# Swapping side chains on a minibinder for a pentapeptide repeat protein

The target was a pentapeptide repeat-containing protein from Hyphomicrobiales, and the sequence used may be just one domain of it. The binding site lay on its loops, a surface mixing arginines, aromatic rings and other polar side chains. Facing it was an 85-residue helical minibinder.

Target sequence: MNFKTHFLVLAIASGGLAYSALNAGTALAGCSDYPAPKVDWSGCRKRNADLRDNDFSNANLKNLDAVGSDLRATMFDGADFERAAMTRVNASQASMKNVNFTKVEAGRAKFIQAKLNNSNFEKSVMFRGDFTQADLSGANLNKSEFSRSNFTDANLSGAHIGFANIARANFKGANLKGASFQTTWMYLTRFAGVDLSETVNLTQVQIDIACGDEKTKLPAGLTAPASWPCKFEE

Starting binder: SMKEILKYIRALVEVLAEAKEKGLSEEELVKKVEDVVNKYNDVKEEAGDILGAPTPKSEPTKETVKELLFNAEPYDERYKLMEEQ

Folding the sequences together gives this model.
């Protein structure tokens, strides 16, 4: 229930704004509303905005156009970003636990040291994203595009990465314990020094096109290909 | 948009399928891929990022075409499997 209009049904003799507000169950985005918990900015245009240090917990941000915006150190826990445009946003050090990021377009976005625990990235497009030191534990990355993304020192324990594209992504220092890789595309994905021994659904075909080194630990039954270590240009 | 990127990838896969069916030379394949690359010039950089392949120039080399198609075909197959789930 986004608006409570139940109490304005009384005898308003003429229409207009007050009459429109009497439509029970109808919600309208408040694009002029200040940042606040549960704010409805759905469909709003907030490009290149300075939104730092605000509280958007549980906000409705569906279809938000936030391209290029500064979201550093902002609270978004429980927010709904479904289909939002977030290309090149800086969400470093933001708290974004249990956020709906489904179908978001966020190429080149920064999430350095962000708290993304249990957030849903299903079908999101996040190529060249920076997740350095982010907490993605339990996150759903299924069916997403994370090619060329940086997961250096990120926590991906228990993450679901099925049917995802992580081609050329970097996992140096990442925690992947319990992460699942069902049908994940990992062409030249960097796993040098990474412990993959407790991952699930990782196959030899996937390992054969990925990159690791002598310190990479593989699940039982998988072997390091002769092509390791790969050379990369940073 | 992702929709336009997917159209580009499918067009590359269709060229590869035609090349296999008709036995096209490498030079004929490169030319047909070049036509697709130029048709989708607006998305080719993002598509290269998604495929994990080099972004092809207007006149792609044999090496660039090989890597592009190597990534495009399994990407398309994986995407179809994903849609069926």

At the start, the binder's third helix and the following loop lay against the target's Phe127 and nearby Arg108, Arg128 and Arg148. The fourth helix ran past the target's Arg168, Tyr187, Trp185, Glu145 and Phe163.

A script chose the swaps, making each variant from the best design so far, called the parent. Every structure, and every gain, loss or lack of change described here, is a computational estimate rather than a measurement.

## The fourth helix and its neighbours

The first variant combined M2L and N71G. The binder's Met2, in the first helix, had rested against the target's Glu145, and its Asn71, in the fourth, against the target's Tyr187. Predicted binding was weaker, and the model could not place the variant reliably. Glycine offers no side chain to a ring and tends to loosen helices, which may have mattered, though the leucine could also have been responsible.

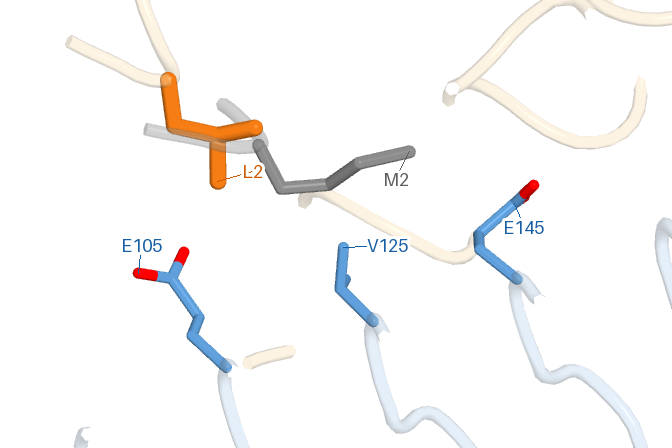
The M2L swap near the target's Glu105, Val125 and Glu145, with the old side chain in gray, the new one in orange and target residues in blue. Dashes in these pictures mark polar contacts in a single prediction; some don't hold up in repeat predictions, and the text doesn't count them.

Next came E46L and R78Q. The binder's Glu46, in the third helix, had leaned on the target's Phe127. Its Arg78, in the fourth, had hydrogen-bonded to the backbone of the target's Phe163 and touched Asn165. Predicted affinity decreased, with no trustworthy complex to inspect. Glutamine can still donate hydrogen bonds, but it lacks arginine's reach and charge, one possible cause.

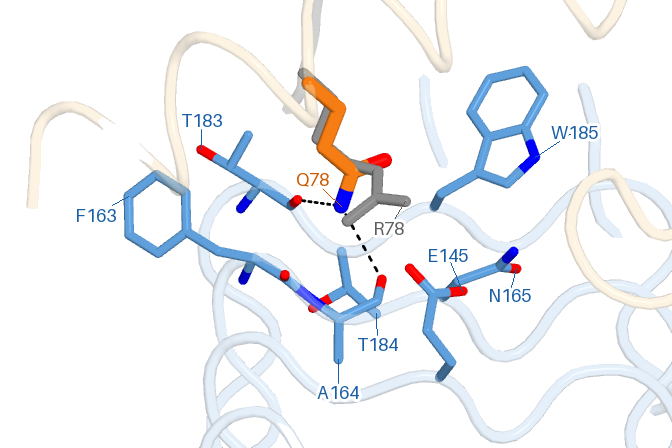
R78Q beside the target's Glu145, Phe163, Ala164 and Asn165.

N71W and Q85F put aromatic rings where the binder's Asn71 had met the target's Tyr187 and its terminal Gln85 had met the target's Phe163. This variant was predicted to bind worse, and its position on the target was uncertain. Rings can stack well, but only with room and a suitable angle, which one or both may have lacked.

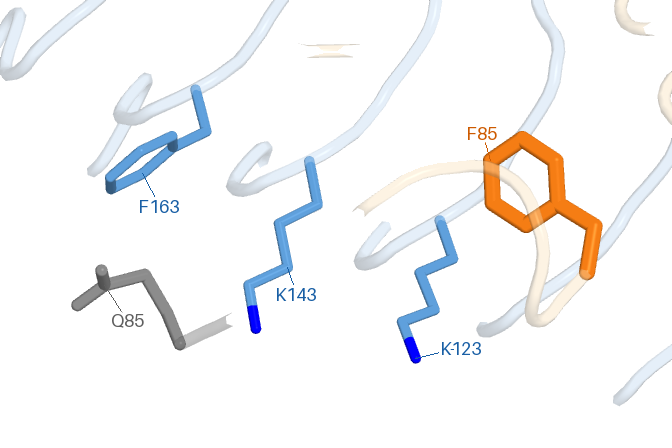
Q85F, overlaid on the parent's pose, with the target's Lys123, Lys143 and Phe163.

Y75F and Y79K changed neighbouring turns of the fourth helix. The binder's Tyr75 had both pressed against and hydrogen-bonded to the target's Glu145, while its Tyr79 had no consistent partner. Predicted affinity rose sharply, and this variant became the parent.

Phe75 gave up the hydrogen bond but stayed against Glu145, and the new Lys79 formed a salt bridge with that glutamate. The binder's Arg78 now paired with it too. Along the helix, Phe70 reached the target's Trp185 and Asn71 hydrogen-bonded to it, while Met82 traded the target's Phe163 for Lys123. Surrounding an acid with positive charge probably helped, and removing the tyrosine hydroxyl may have made room, but neither swap was tested alone.

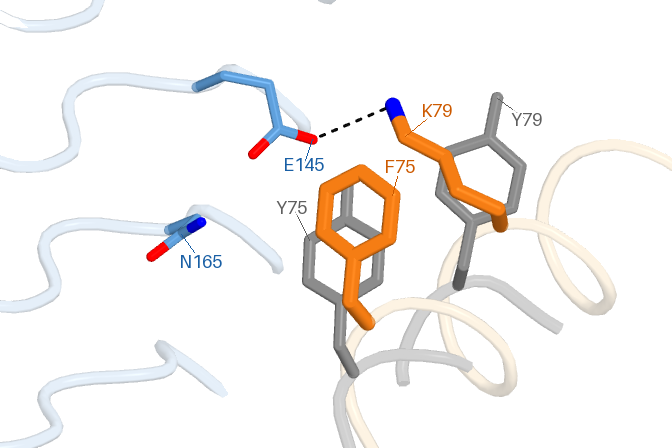
Y75F and Y79K with the target's Glu145 and Asn165.

F75L and R78Y acted on the same patch. The binder's Phe75 had covered the target's Glu145, and its Arg78 had salt-bridged that residue while touching the target's Phe163. Predicted binding was much weaker, and no dependable arrangement emerged. Tyrosine cannot supply arginine's positive charge, and leucine lacks a broad, flat face, so either could have undone the patch.

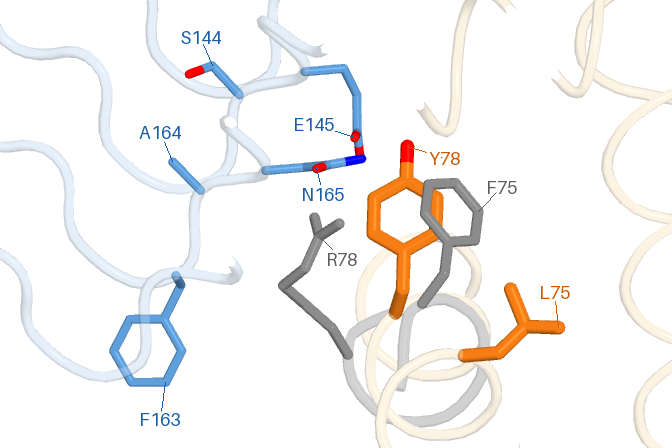
R78Y and F75L, placed on the parent's pose, near the target's Glu145, Phe163 and Asn165.

## The arginine cluster, Phe127 and the helix alongside

D49N and I50V were small chemical changes in the third helix. The binder's Asp49 had formed salt bridges with the target's Arg108, Arg128 and Arg148. Its Ile50 had sat on the target's Phe127, with backbone hydrogen bonds to Ser147 and Asn165. Together, the swaps were predicted to diminish binding.

Val50 kept those contacts. Asn49 stayed in place and hydrogen-bonded to Arg128, but a neutral amide cannot form salt bridges. The binder's Glu46 picked up a salt bridge to Arg108, and its Leu51 a backbone hydrogen bond to Asn165, apparently without making up the difference. The lost charge was the likelier cause, although the smaller valine may have contributed.

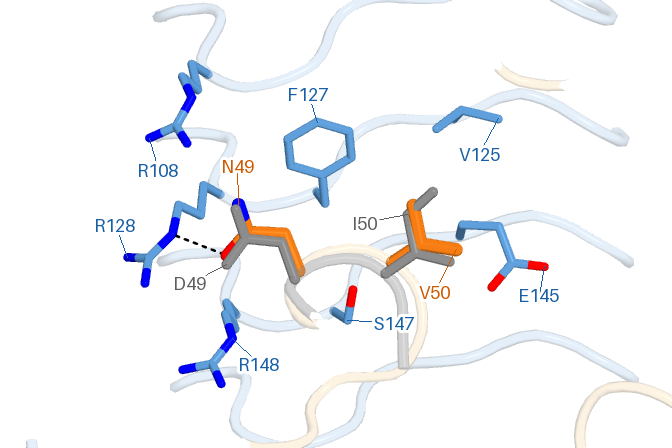
D49N and I50V among the target's Arg108, Phe127, Arg128, Ser147 and Arg148.

Another variant paired E46D with N71R. The binder's Glu46 had lain on the target's Phe127, and its Asn71 had hydrogen-bonded to Trp185 beside Tyr187. Predicted affinity fell steeply, leaving the placement unresolved. Aspartate keeps the charge but may be too short to cover the ring. With glycine, tryptophan and now arginine all appearing in losing variants, position 71 perhaps suited a compact polar side chain.

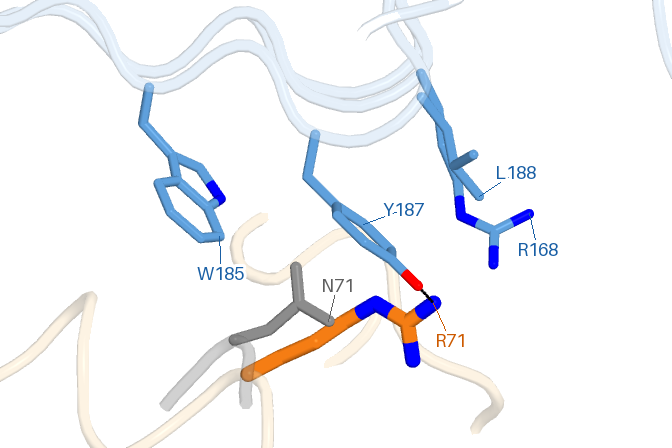
N71R near the target's Arg168, Trp185 and Tyr187.

L6D and R78K changed the binder's Leu6, a first-helix residue with no lasting target contact, and Arg78, which had engaged the target's Glu145 and Phe163. The result was predicted to bind far worse, with no credible docking. Lysine retains the charge but not arginine's flat, hydrogen-bonding tip. Alternatively, an aspartate replacing leucine may have disturbed the binder's own fold.

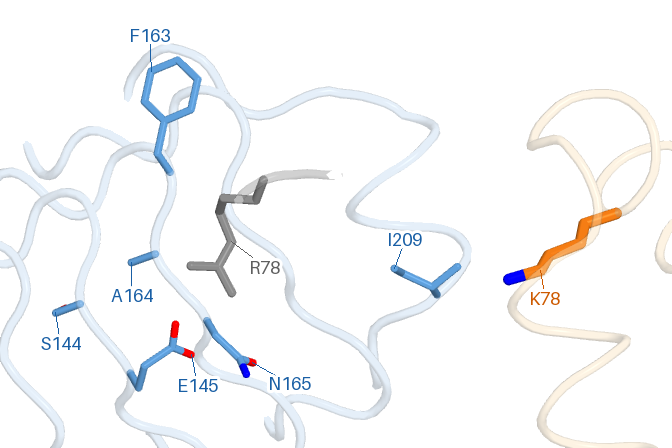
R78K, superimposed on the parent's pose, with the target's Glu145, Phe163 and Asn165.

In I50L and R78I, the residues replaced were the binder's Ile50, on the target's Phe127, and again Arg78, the partner of the target's Glu145. Predicted affinity decreased greatly, and the model settled on no convincing complex. Isoleucine at 78 can form neither a salt bridge nor a side-chain hydrogen bond, a plausible explanation. Leucine's different branching at 50 could not be judged separately.

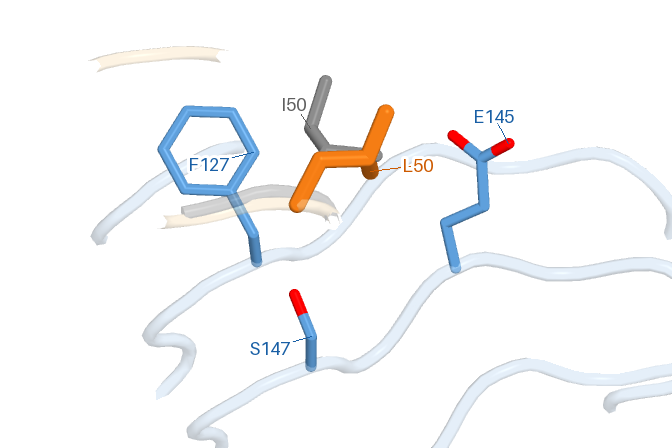
I50L beside the target's Phe127, Glu145 and Ser147.

## Around Phe163 and Trp185

N41P altered a binder loop residue with no regular target contact. It came with M82I, late in the fourth helix, where methionine had touched the target's Lys123 and Lys143. Predicted binding was stronger, and both swaps passed into the new parent.

Ile82 lay against the target's Lys143 and Phe163. The binder's Arg78 added contacts with Ala164 and Asn165, and its Gln85 hydrogen-bonded to Lys143. A compact, branched hydrophobe may have seated the helix end better on the ring. Pro41 remained off the interface, so any benefit from it, such as a stiffer loop, would have been indirect.

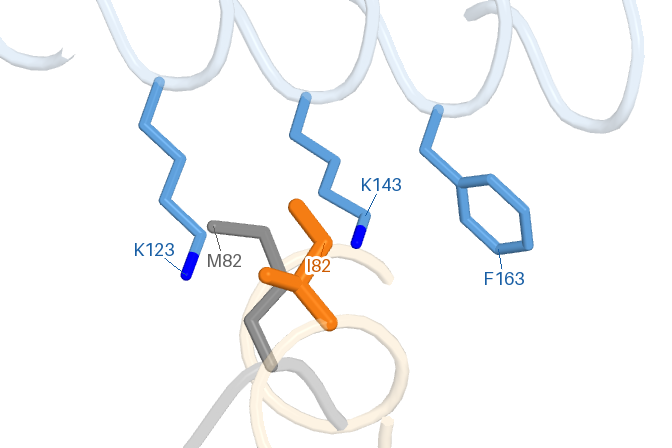
M82I with the target's Lys123, Lys143 and Phe163.

F70I and P74A followed, both in the fourth helix. The binder's Phe70 had spanned the target's Trp185 and Tyr187, and its Pro74 had touched Trp185. Predicted affinity increased substantially, and this design took over as parent.

Ile70 and Ala74 both rested on Trp185, as Asn71 now did, although position 70 no longer reached Tyr187. Elsewhere, the binder's Ile50 gained the target's Val125, and Leu51 made a backbone hydrogen bond to Asn165. Proline strains a helix whereas alanine favors one, so a more regular helix with less bulk may have settled better against the tryptophan. The credit belonged to the pair.

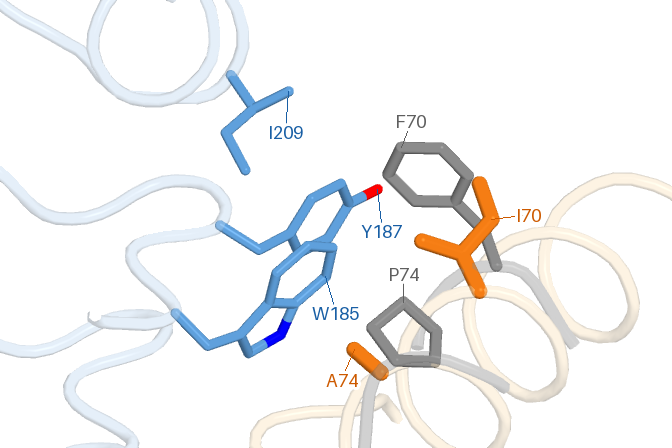
F70I and P74A near the target's Trp185 and Tyr187.

## Charged contacts and the edges of the site

A53D and R78Y came next. The binder's Ala53, in the loop after the third helix, had made a backbone hydrogen bond to the target's Arg148. Its Arg78 had linked the target's Glu145 with the Phe163 backbone, Ala164 and Asn165. The pair was predicted to diminish binding severely, and the binding geometry was left in doubt. An acid near Arg148 might seem complementary, but any benefit could have been hidden by losing Arg78's network.

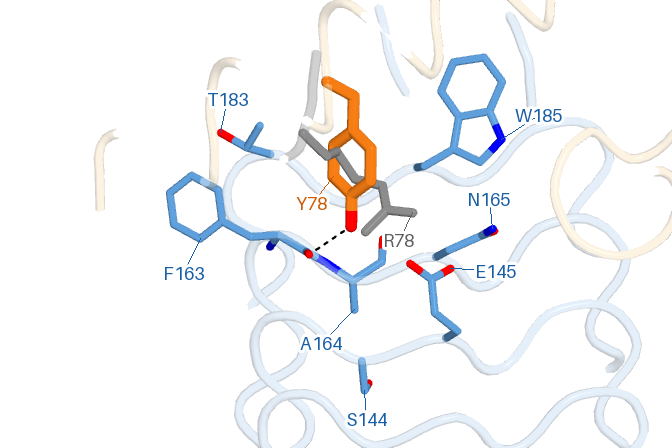
R78Y with the target's Glu145, Phe163, Ala164 and Asn165.

D49F and K79A replaced the binder's Asp49, bridged to the target's arginine cluster, and Lys79, bridged to the target's Glu145. Predicted affinity fell a long way, and the variant found no reliable position. Both charged patches lost a partner at once, which probably explained the drop.

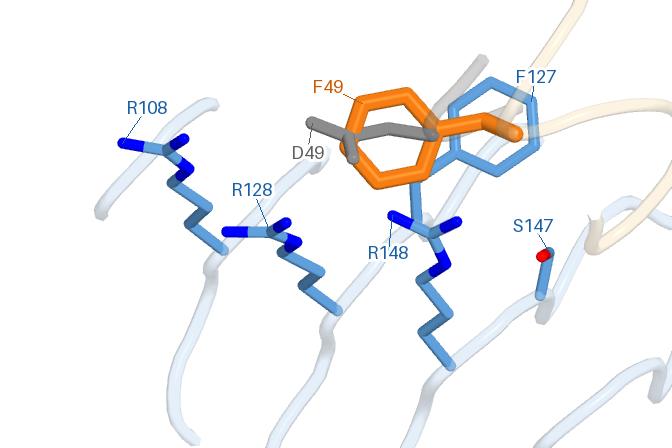
D49F amid the target's Arg108, Phe127, Arg128 and Arg148.

E45K and L81G involved the binder's Glu45, a third-helix residue that only grazed the target's Arg108, and Leu81, which sat on the target's Phe163 from the fourth helix. Predicted binding was far weaker. Lys45 brought a positive charge close to Arg108, Gly81 no longer held any target contact, and the binder's Ile50 lost touch with Val125. Repulsion, lost hydrophobic cover and a floppier helix were all plausible contributors.

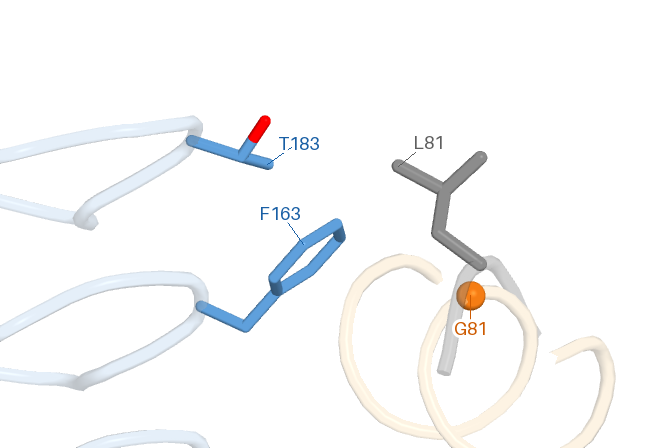
L81G beside the target's Phe163 and Thr183.

E46F and D49W introduced rings in place of the binder's Glu46, on the target's Phe127, and Asp49, among the target's arginines. This design was predicted to bind much worse and could not be docked with confidence. Aromatic rings can interact with arginine, but here they probably made poor, bulky substitutes for negative charge, consistent with the asparagine and phenylalanine variants at 49.

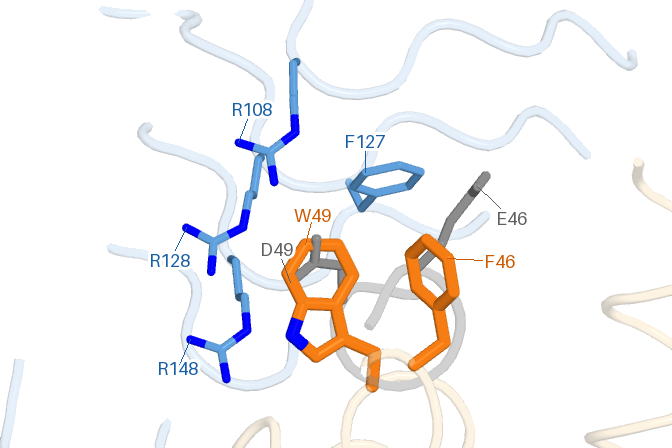
D49W and E46F, laid over the parent's pose, with the target's Arg108, Phe127, Arg128 and Arg148.

P54V and Q85A changed the binder's loop residue Pro54, which had just brushed the target's Arg148 and Arg168, and Gln85, which had lain against the target's Phe163. Predicted affinity decreased markedly, with no well-defined complex. Such modest contacts did not readily explain so large a drop. Proline may have held its loop in shape for the backbone hydrogen bonds from Gly52 and Ala53.

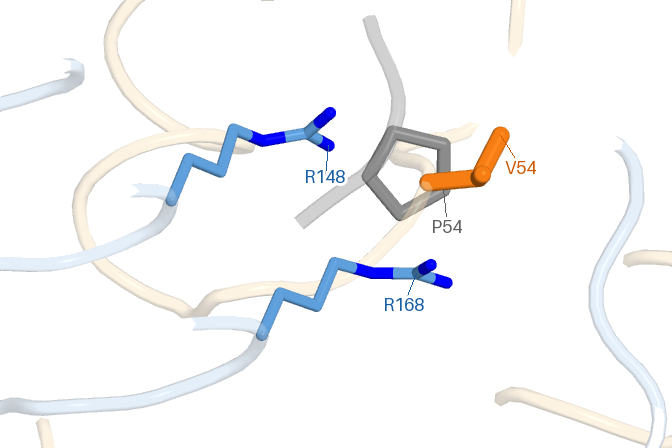
P54V near the target's Arg148 and Arg168.

## What this target wants from a binder

The best design was the variant that introduced F70I and P74A, carrying Y75F, Y79K, N41P and M82I from earlier parents. It was predicted to bind far better than the start, with a confidently modelled interface.

Final binder: SMKEILKYIRALVEVLAEAKEKGLSEEELVKKVEDVVNKYPDVKEEAGDILGAPTPKSEPTKETVKELLINAEAFDERKKLIEEQ

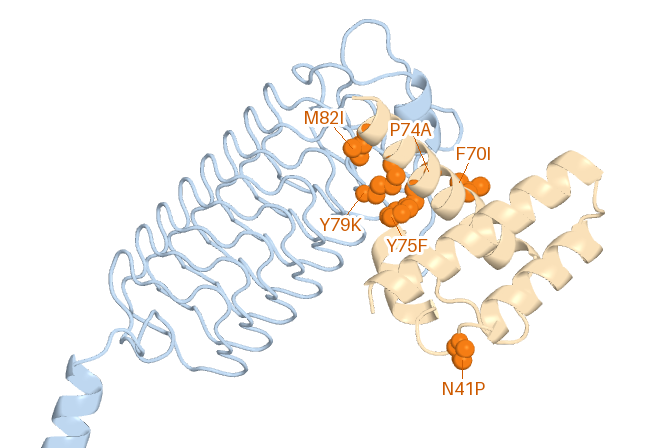
The final complex, with the target in pale blue, the binder in pale orange and side chains that differ from the start as orange spheres.

The predictions favored matching both charged patches. That meant aspartate at binder position 49 for the target's Arg108, Arg128 and Arg148, and Arg78 and Lys79 for the target's Glu145, with Phe75 alongside. Every variant that replaced Arg78, even with lysine, lost ground, though each carried a second swap.

They also favored modest hydrophobic side chains on the target's rings: Ile50 on Phe127, Ile70 and Ala74 on Trp185, and Leu81 and Ile82 on Phe163. The binder's Glu46 and Gln85 added cover on Phe127 and Phe163, respectively, and its compact Asn71 hydrogen-bonded to Trp185. The binder's Glu67 paired with the target's Arg168, and its backbone from 49 to 53 supplied further hydrogen bonds.

The predictions argued against neutral or bulky residues at 49, positive charge near the target's Arg108, glycine in the fourth helix and large side chains at 71. Because swaps always came in pairs, these preferences remained inferences rather than the isolated effects of single residues.